Mutating a minibinder against a winged helix-turn-helix protein

The target is a winged helix-turn-helix domain-containing protein from Candidatus Bathyarchaeota.

Target sequence: MSITYTLMHMSVEEYAKEKLWPILVETVHAIVMYPHHKAYTREVILNEKPDITPAELAMRLKITLGEALVIMHELTEEKRVES

Starting binder sequence: MTKKEIRKKIENAAIEIERKYAEDGGDPREIKKIALKAIEKIRNSEDDEDDEEKDELIRLFIGVLDSLIIAKKQKK

In silico complex, binder last:
Amino acid sequence: MSITYTLMHMSVEEYAKEKLWPILVETVHAIVMYPHHKAYTREVILNEKPDITPAELAMRLKITLGEALVIMHELTEEKRVES
Amino acid sequence: MTKKEIRKKIENAAIEIERKYAEDGGDPREIKKIALKAIEKIRNSEDDEDDEEKDELIRLFIGVLDSLIIAKKQKK
């Protein structure tokens, strides 16, 4: 079973439908650096590369794919709700 | 609580979550309870553990959750 291959092909939407997603979100929020990673993504990375994938974000920040997916999902929802 | 003790508790919680998740899909409320207890132990340690080390332990736990999600997706 190739975890790396699957991670490269999973979208945020597919991941967010999983039963464990709410638990992953709460776990990510416990990370001290999470708010800083999210803010940096919002203010710097997405302005430089708006089409960055979660896998690329994880590599850029040296974080797990799970944290990157949560960050990308939350920032997408913030843009949808805000003007 | 020492660094070794916290790491062991995280490993045990991960094993229990893997087992419960494999059991007929597992009850997500029980899995969440196990996970939150482990995270609380990491975050509320009164030892002189630094935040980076605590974050490393939480990221190990995230890796287990990622693996479980991916394994289930591949069975669909």
């Amino acid at each position: 079973m190739s975890i790396t291959y699957t991670l490269m092909h999973m979208s945020v939407e597919e991941y967010a439908k999983e039963k464990l997603w709410p638990i992953l979100v709460e776990t990510v929020h416990a990370i001290v650096m999470y708010p800083h990673h999210k803010a940096y993504t919002r203010e710097v990375i997405l302005n430089e590369k708006p089409d960055i994938t979660p896998a690329e974000l994880a590599m850029r920040l040296k974080i797990t794919l799970g944290e990157a997916l949560v960050i990308m999902h939350e920032l997408t929802e913030e843009k949808r709700v805000e003007s | 609580m020492t660094k070794k003790e916290i790491r062991k508790k995280i490993e045990n919680a991960a094993i229990e979550i893997e087992r419960k998740y494999a059991e007929d899909g597992g009850d997500p409320r029980e899995i969440k309870k196990i996970a939150l207890k482990a995270i609380e132990k990491i975050r509320n340690s009164e030892d002189d553990e630094d935040d980076e080390e605590k974050d490393e332990l939480i990221r190990l736990f995230i890796g287990v959750l990622d693996s479980l999600i991916i394994a289930k997706k591949q069975k669909k």

None of these binders has been made or assayed, so all structures and outcomes are computed predictions.

What happens when Lys73Ile is made in the binder's third helix?

Result: The variant outperforms the start in silico and becomes the working design. Lys73 lies against target Met10 and forms a salt bridge with Glu14. Isoleucine gives up that bridge but adds target Tyr15 and Glu18, suggesting that nonpolar packing is worth more here than the charge pair.

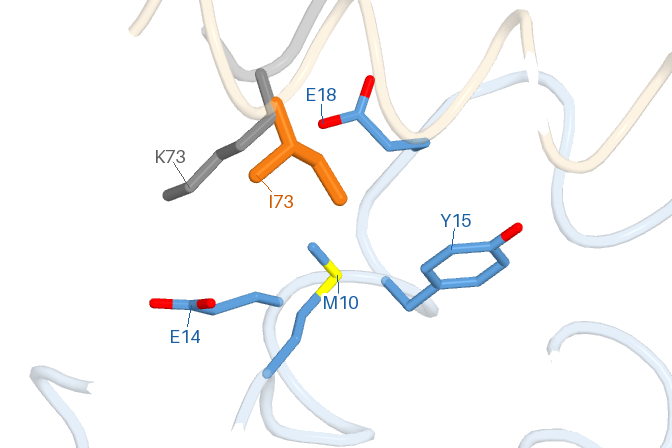
Lys73Ile beside target Met10, Glu14, Tyr15 and Glu18, with the old side chain gray, the new one orange and target residues blue. In every panel, a dashed line is a polar contact in that particular model; a bond that most other predictions lack is treated as absent in the text.

How do Asp55Val, Ile58Val and Ile73Tyr fare together?

Result: They come out far behind in the prediction and are dropped. The variant has no reliable placement on the target. Valine cannot make Asp55's hydrogen bonds to the backbone of target Val32 and Met33, which is one possible cause among the three changes.

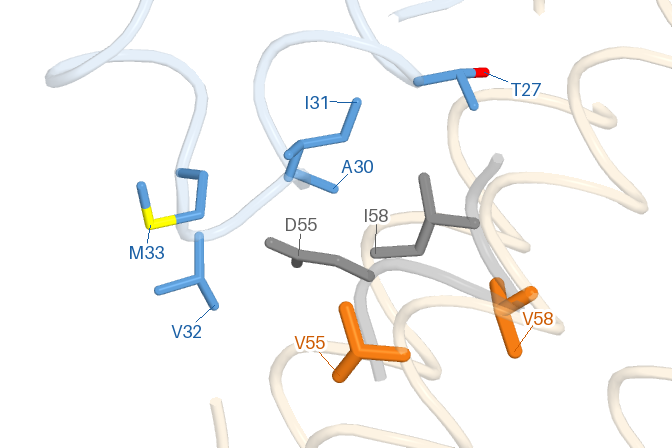
Asp55Val and Ile58Val laid onto the earlier design's pose, near target Thr27 and Ala30 through Met33.

What do Ile62Leu, Lys72Glu and Ile73Val do?

Result: The prediction is about level, so the working design stands. Leu62 keeps target Thr27 and Val28 but loses Ile31 and Thr64. Glu72 puts a like charge beside target Glu18, while Val73 keeps isoleucine's partners and adds target Glu14. Gains and losses may cancel.

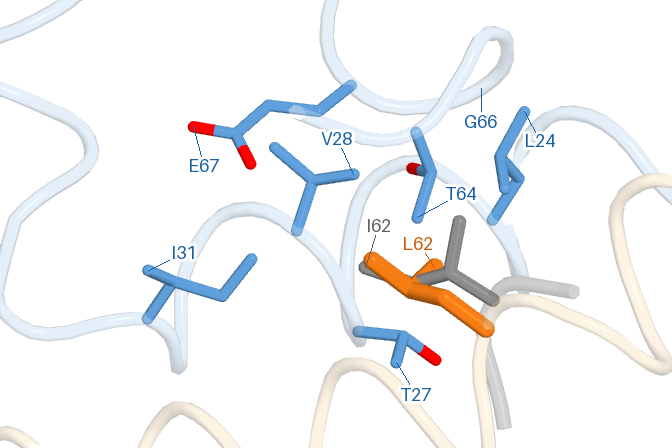
Ile62Leu among target Thr27, Val28, Ile31 and Thr64.

What if the binder carries Tyr21Met, Lys32Trp and Ile70Leu?

Result: It underperforms badly in silico and is set aside. Met21 still meets target Leu20, but Trp32 loses the salt bridge to target Glu26, and Leu70 only grazes target Tyr15, where isoleucine rested. The missing charge pair may matter, though it is not tested alone.

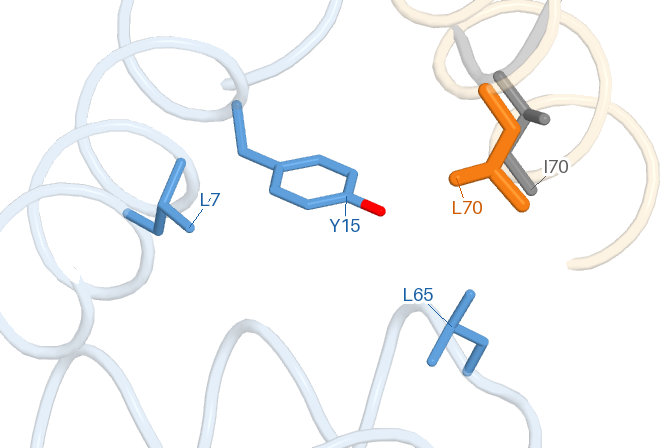
Ile70Leu with target Leu7, Tyr15 and Leu65.

How does the design respond to Pro28Phe, Ile58Trp and Asp66Met?

Result: The computed outcome hardly moves, and none is kept. Met66 replaces hydrogen bonds to target Tyr15 and Gly66 with packing that also reaches Leu24, Leu65 and Leu69, perhaps an even trade. Phe28 shifts from target Lys19 to Leu20, and Trp58 loses target Ile31.

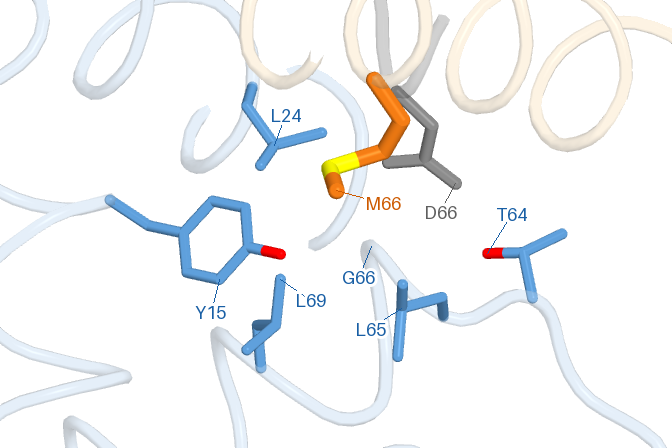
Asp66Met amid target Tyr15, Leu24, Leu65, Gly66 and Leu69.

Where do Ile58Leu, Asp66Glu and Ile73Val leave the binder?

Result: It roughly ties in silico with the working design, which stays. Leu58 loses target Thr27. Glu66 hydrogen-bonds to the backbone of target Leu65 and Gly66, giving up Tyr15, and Val73 exchanges target Met10 for Glu14. Each mutation preserves the side chain's character, which may explain the tolerance.

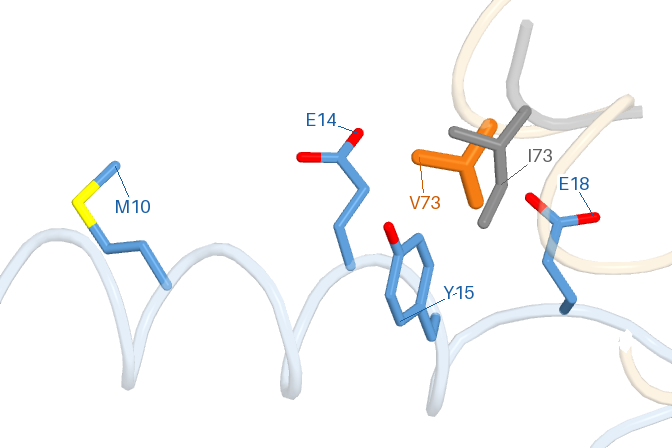
Ile73Val next to target Met10, Glu14, Tyr15 and Glu18.

What follows from Tyr21Leu, Ile39Met and Ile69Ser?

Result: The variant falls far behind in the prediction and is discarded. Its binding position is uncertain. In the working design, Ile69 nestles among target Tyr15, Glu18, Leu20 and Leu24. A small polar serine would probably fill that largely nonpolar site poorly, although the other mutations may contribute.

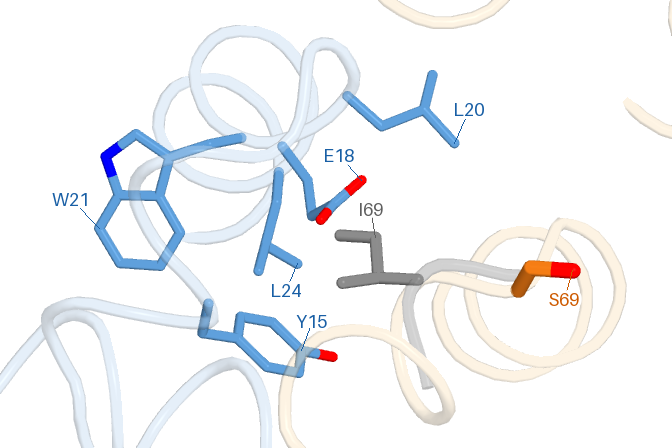
Ile69Ser superposed on the earlier design's pose, with target Tyr15, Glu18, Leu20 and Leu24.

What is the effect of Pro28Asp, Ile31Val and Ile62Asn?

Result: This set underperforms in silico and is not adopted. Asp28 stays against target Lys19, while the binder's shorter Val31 loses target Ile23. Asn62 hydrogen-bonds to target Thr27 but leaves the target's Val28 and Ile31. The new bond may not repay the lost hydrophobic packing.

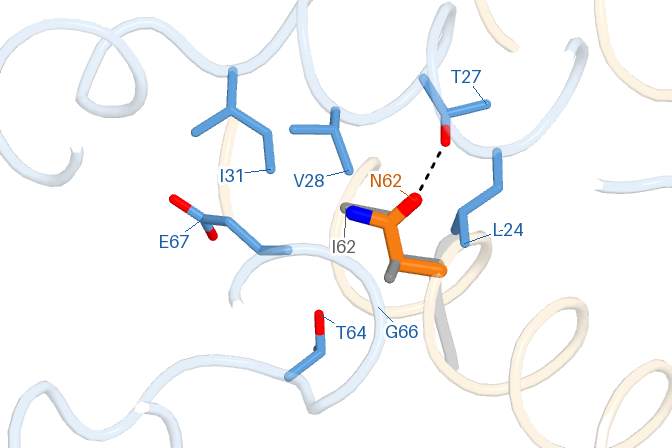
Ile62Asn with target Thr27, Val28, Ile31 and Thr64.

How do Lys32Arg, Arg59Ser and Ile62Val compare with the working design?

Result: They come out ahead in the prediction, and all three are carried forward. Arg32 retains the salt bridge to target Glu26 and now also lies along that residue. Ser59 largely withdraws from target Thr64, and Val62 trades target Ile31 for Gly66. The smaller side chains may let the helix settle closer, but no single mutation can be credited.

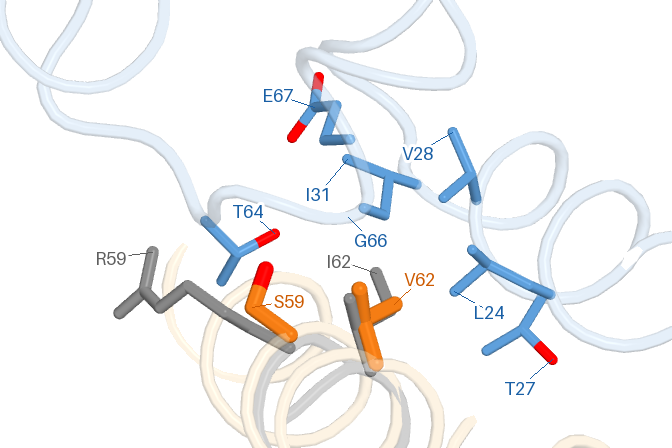
Ile62Val and Arg59Ser facing target Thr27, Val28, Ile31, Thr64 and Gly66.

What comes of Gly26Pro, Leu36Arg and Lys72Ser?

Result: Little changes in silico, so the working design remains. Arg36 gains a salt bridge to target Glu26, Ser72 hydrogen-bonds to target Glu18, and Pro26 makes no lasting contact. Polar pairs at an interface's edge compete with water, which may limit their value here.

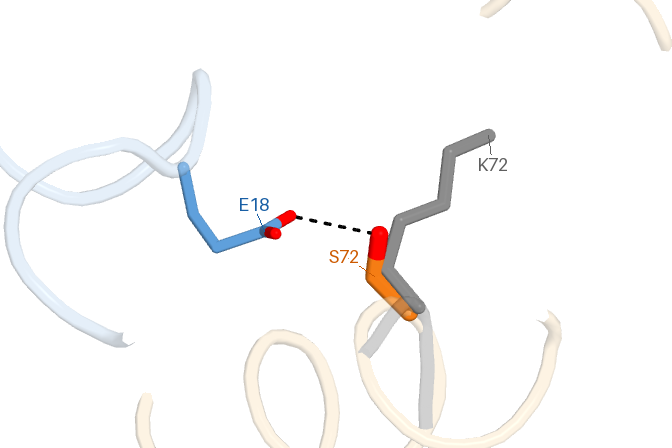
Lys72Ser beside target Glu18.

What does Asp51Thr do by itself?

Result: The variant draws about even in the prediction and is not kept. Both side chains rest on target Val32, so this contact appears not to need a negative charge.

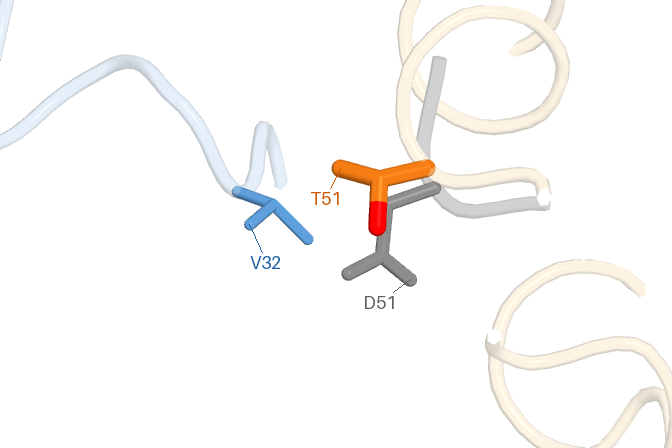
Asp51Thr beside target Val32.

How does the single mutation Ile69Trp fare?

Result: It underperforms by a wide margin in silico, and Ile69 stays. Tryptophan keeps target Leu20 and reaches Trp21, but loses Tyr15, Glu18 and Leu24. The binder's Ile70, Ile73 and Lys76 lose contacts too, suggesting that the bulky ring displaces this end of the helix.

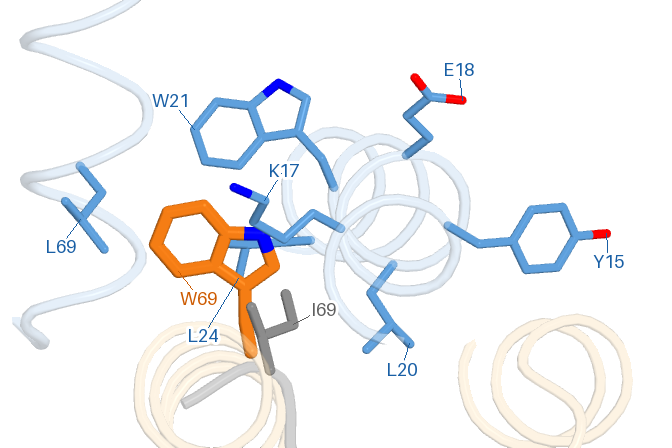
Ile69Trp among target Tyr15, Glu18, Leu20, Trp21 and Leu24.

What about Phe61Gln, Val62Met and Ile70Trp in combination?

Result: The prediction puts them far behind, and they are dropped. Beforehand, Val62 fits against target Thr27, Val28, Thr64 and Gly66, Ile70 meets target Tyr15, and Phe61 hardly participates. Larger residues at 62 and 70 might crowd the interface, but without a dependable model of the complex, contacts cannot settle the cause.

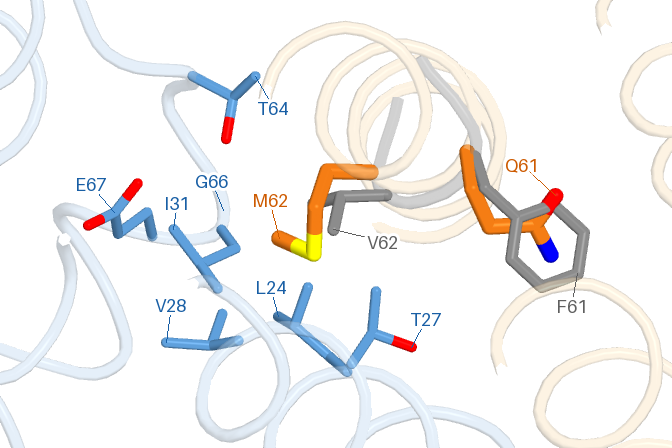
Val62Met and Phe61Gln laid onto the earlier design's pose, near target Thr27, Val28, Thr64 and Gly66.

What changes with Ile73His alone?

Result: Histidine comes out behind in the prediction, so isoleucine is retained. Ile73 sits against target Glu14, Tyr15 and Glu18, whereas His73 only brushes the glutamates. The salt bridge from binder Lys76 to target Glu18 also disappears. An aliphatic side chain seems to suit this patch better than a polar ring.

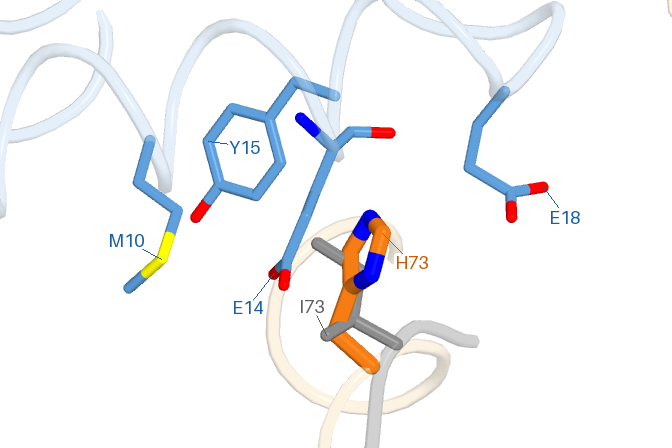
Ile73His with target Met10, Glu14, Tyr15 and Glu18.

How does a variant with Arg32Trp, Arg43Tyr and Ile58Asn perform?

Result: It underperforms heavily in silico and is left aside. No trustworthy binding position emerges. The mutations remove the arginines that bond to target Glu26 and the backbone of Ala30, and make polar a side chain that covered target Thr27, Ala30 and Ile31. Any of these could contribute.

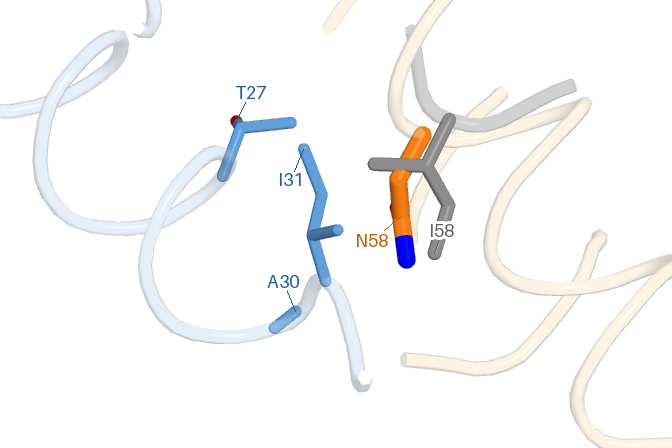
Ile58Asn superposed on the earlier design's pose, with target Thr27, Ala30 and Ile31.

What happens with Asp55Trp on its own?

Result: The variant lands far behind in the prediction, and Asp55 stays. Tryptophan still touches target Ile31 and Val32 but loses the backbone hydrogen bonds to Val32 and Met33. The binder's Asp51 and Ile58 also lose contacts, so both missing bonds and added bulk probably count.

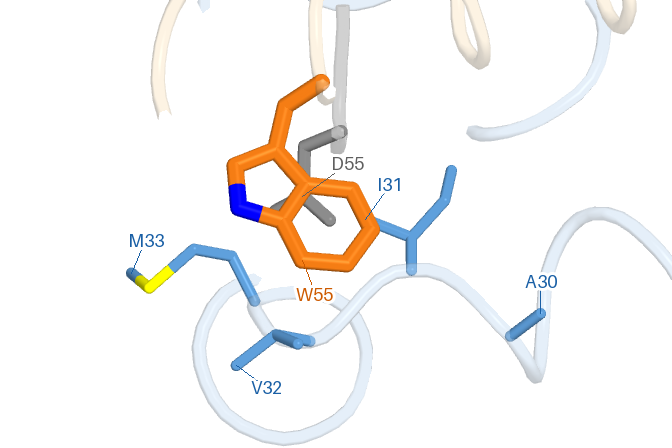
Asp55Trp against target Ala30, Ile31, Val32 and Met33.

Where do Phe61Leu, Gly63Asp and Ile70Glu take the design?

Result: This variant greatly outperforms the working design in silico and replaces it. Asp63 reaches target Thr64, where glycine had no consistent contact, and binder Ile39 gains target Ala30. Leu61, like phenylalanine, only skims target Thr27. Glu70 eases away from target Tyr15, and binder Asp66 loses its hydrogen bond to target Gly66. These modest shifts do not explain so large a gain or single out a mutation.

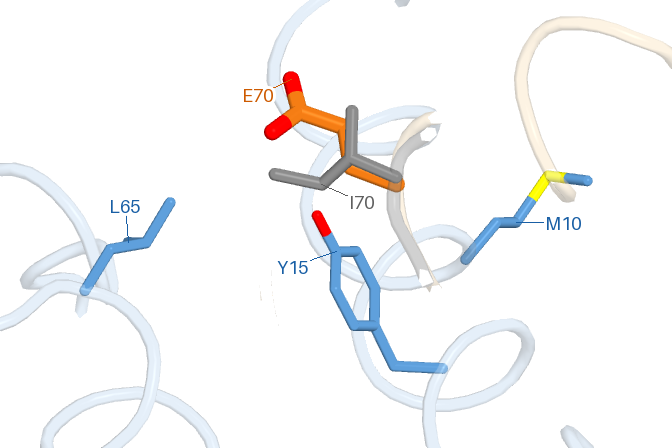
Ile70Glu near target Met10, Tyr15 and Leu65.

That variant is the best overall, far ahead of the start in the prediction. It carries Lys32Arg, Arg59Ser, Phe61Leu, Ile62Val, Gly63Asp, Ile70Glu and Lys73Ile, and its interface is modelled with confidence.

Final binder sequence: MTKKEIRKKIENAAIEIERKYAEDGGDPREIRKIALKAIEKIRNSEDDEDDEEKDELISLLVDVLDSLIEAKIQKK

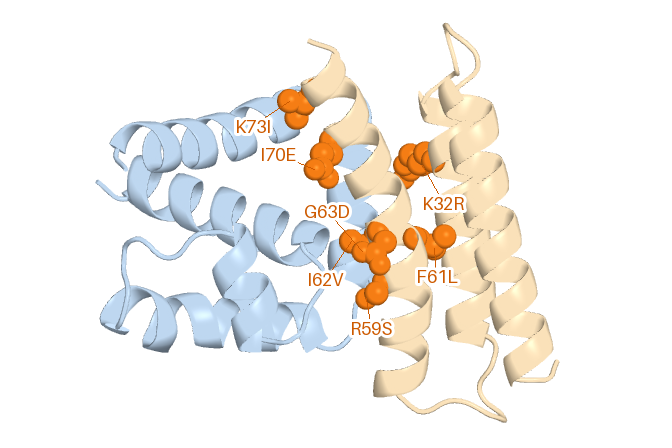
The whole final complex, with the target pale blue, the binder pale orange and side chains that differ from the start as orange spheres.

What does this target want from a binder?

The predictions favor a third helix that lays moderately sized aliphatic side chains along the target. Binder Ile69 covers target Tyr15, Leu20 and Leu24, Val62 meets target Thr27 and Val28, and Ile58 reaches target Ala30 and Ile31. Binder position 73 does better with isoleucine than with lysine or histidine, and valine appears tolerated. The binder's Tyr21, Ile31, Leu65 and Leu68 extend this packing around target Leu20 and Ile23.

Among polar contacts, the predictions favor binder Asp55 bonding to the backbone of target Val32 and Met33 and, less certainly, a positive residue at binder position 32 facing target Glu26. The binder's Leu61, Asp63 and Glu70 are supported only as a group, as are Arg32, Ser59 and Val62. Binder positions 51, 66 and 72 seem more permissive.

The clearest things to avoid in the binder are tryptophan at 55 or 69 and histidine at 73, each predicted to hurt on its own. Tryptophan at 32, asparagine at 58 or 62 and serine at 69 are also suspect, though they appear only alongside other mutations.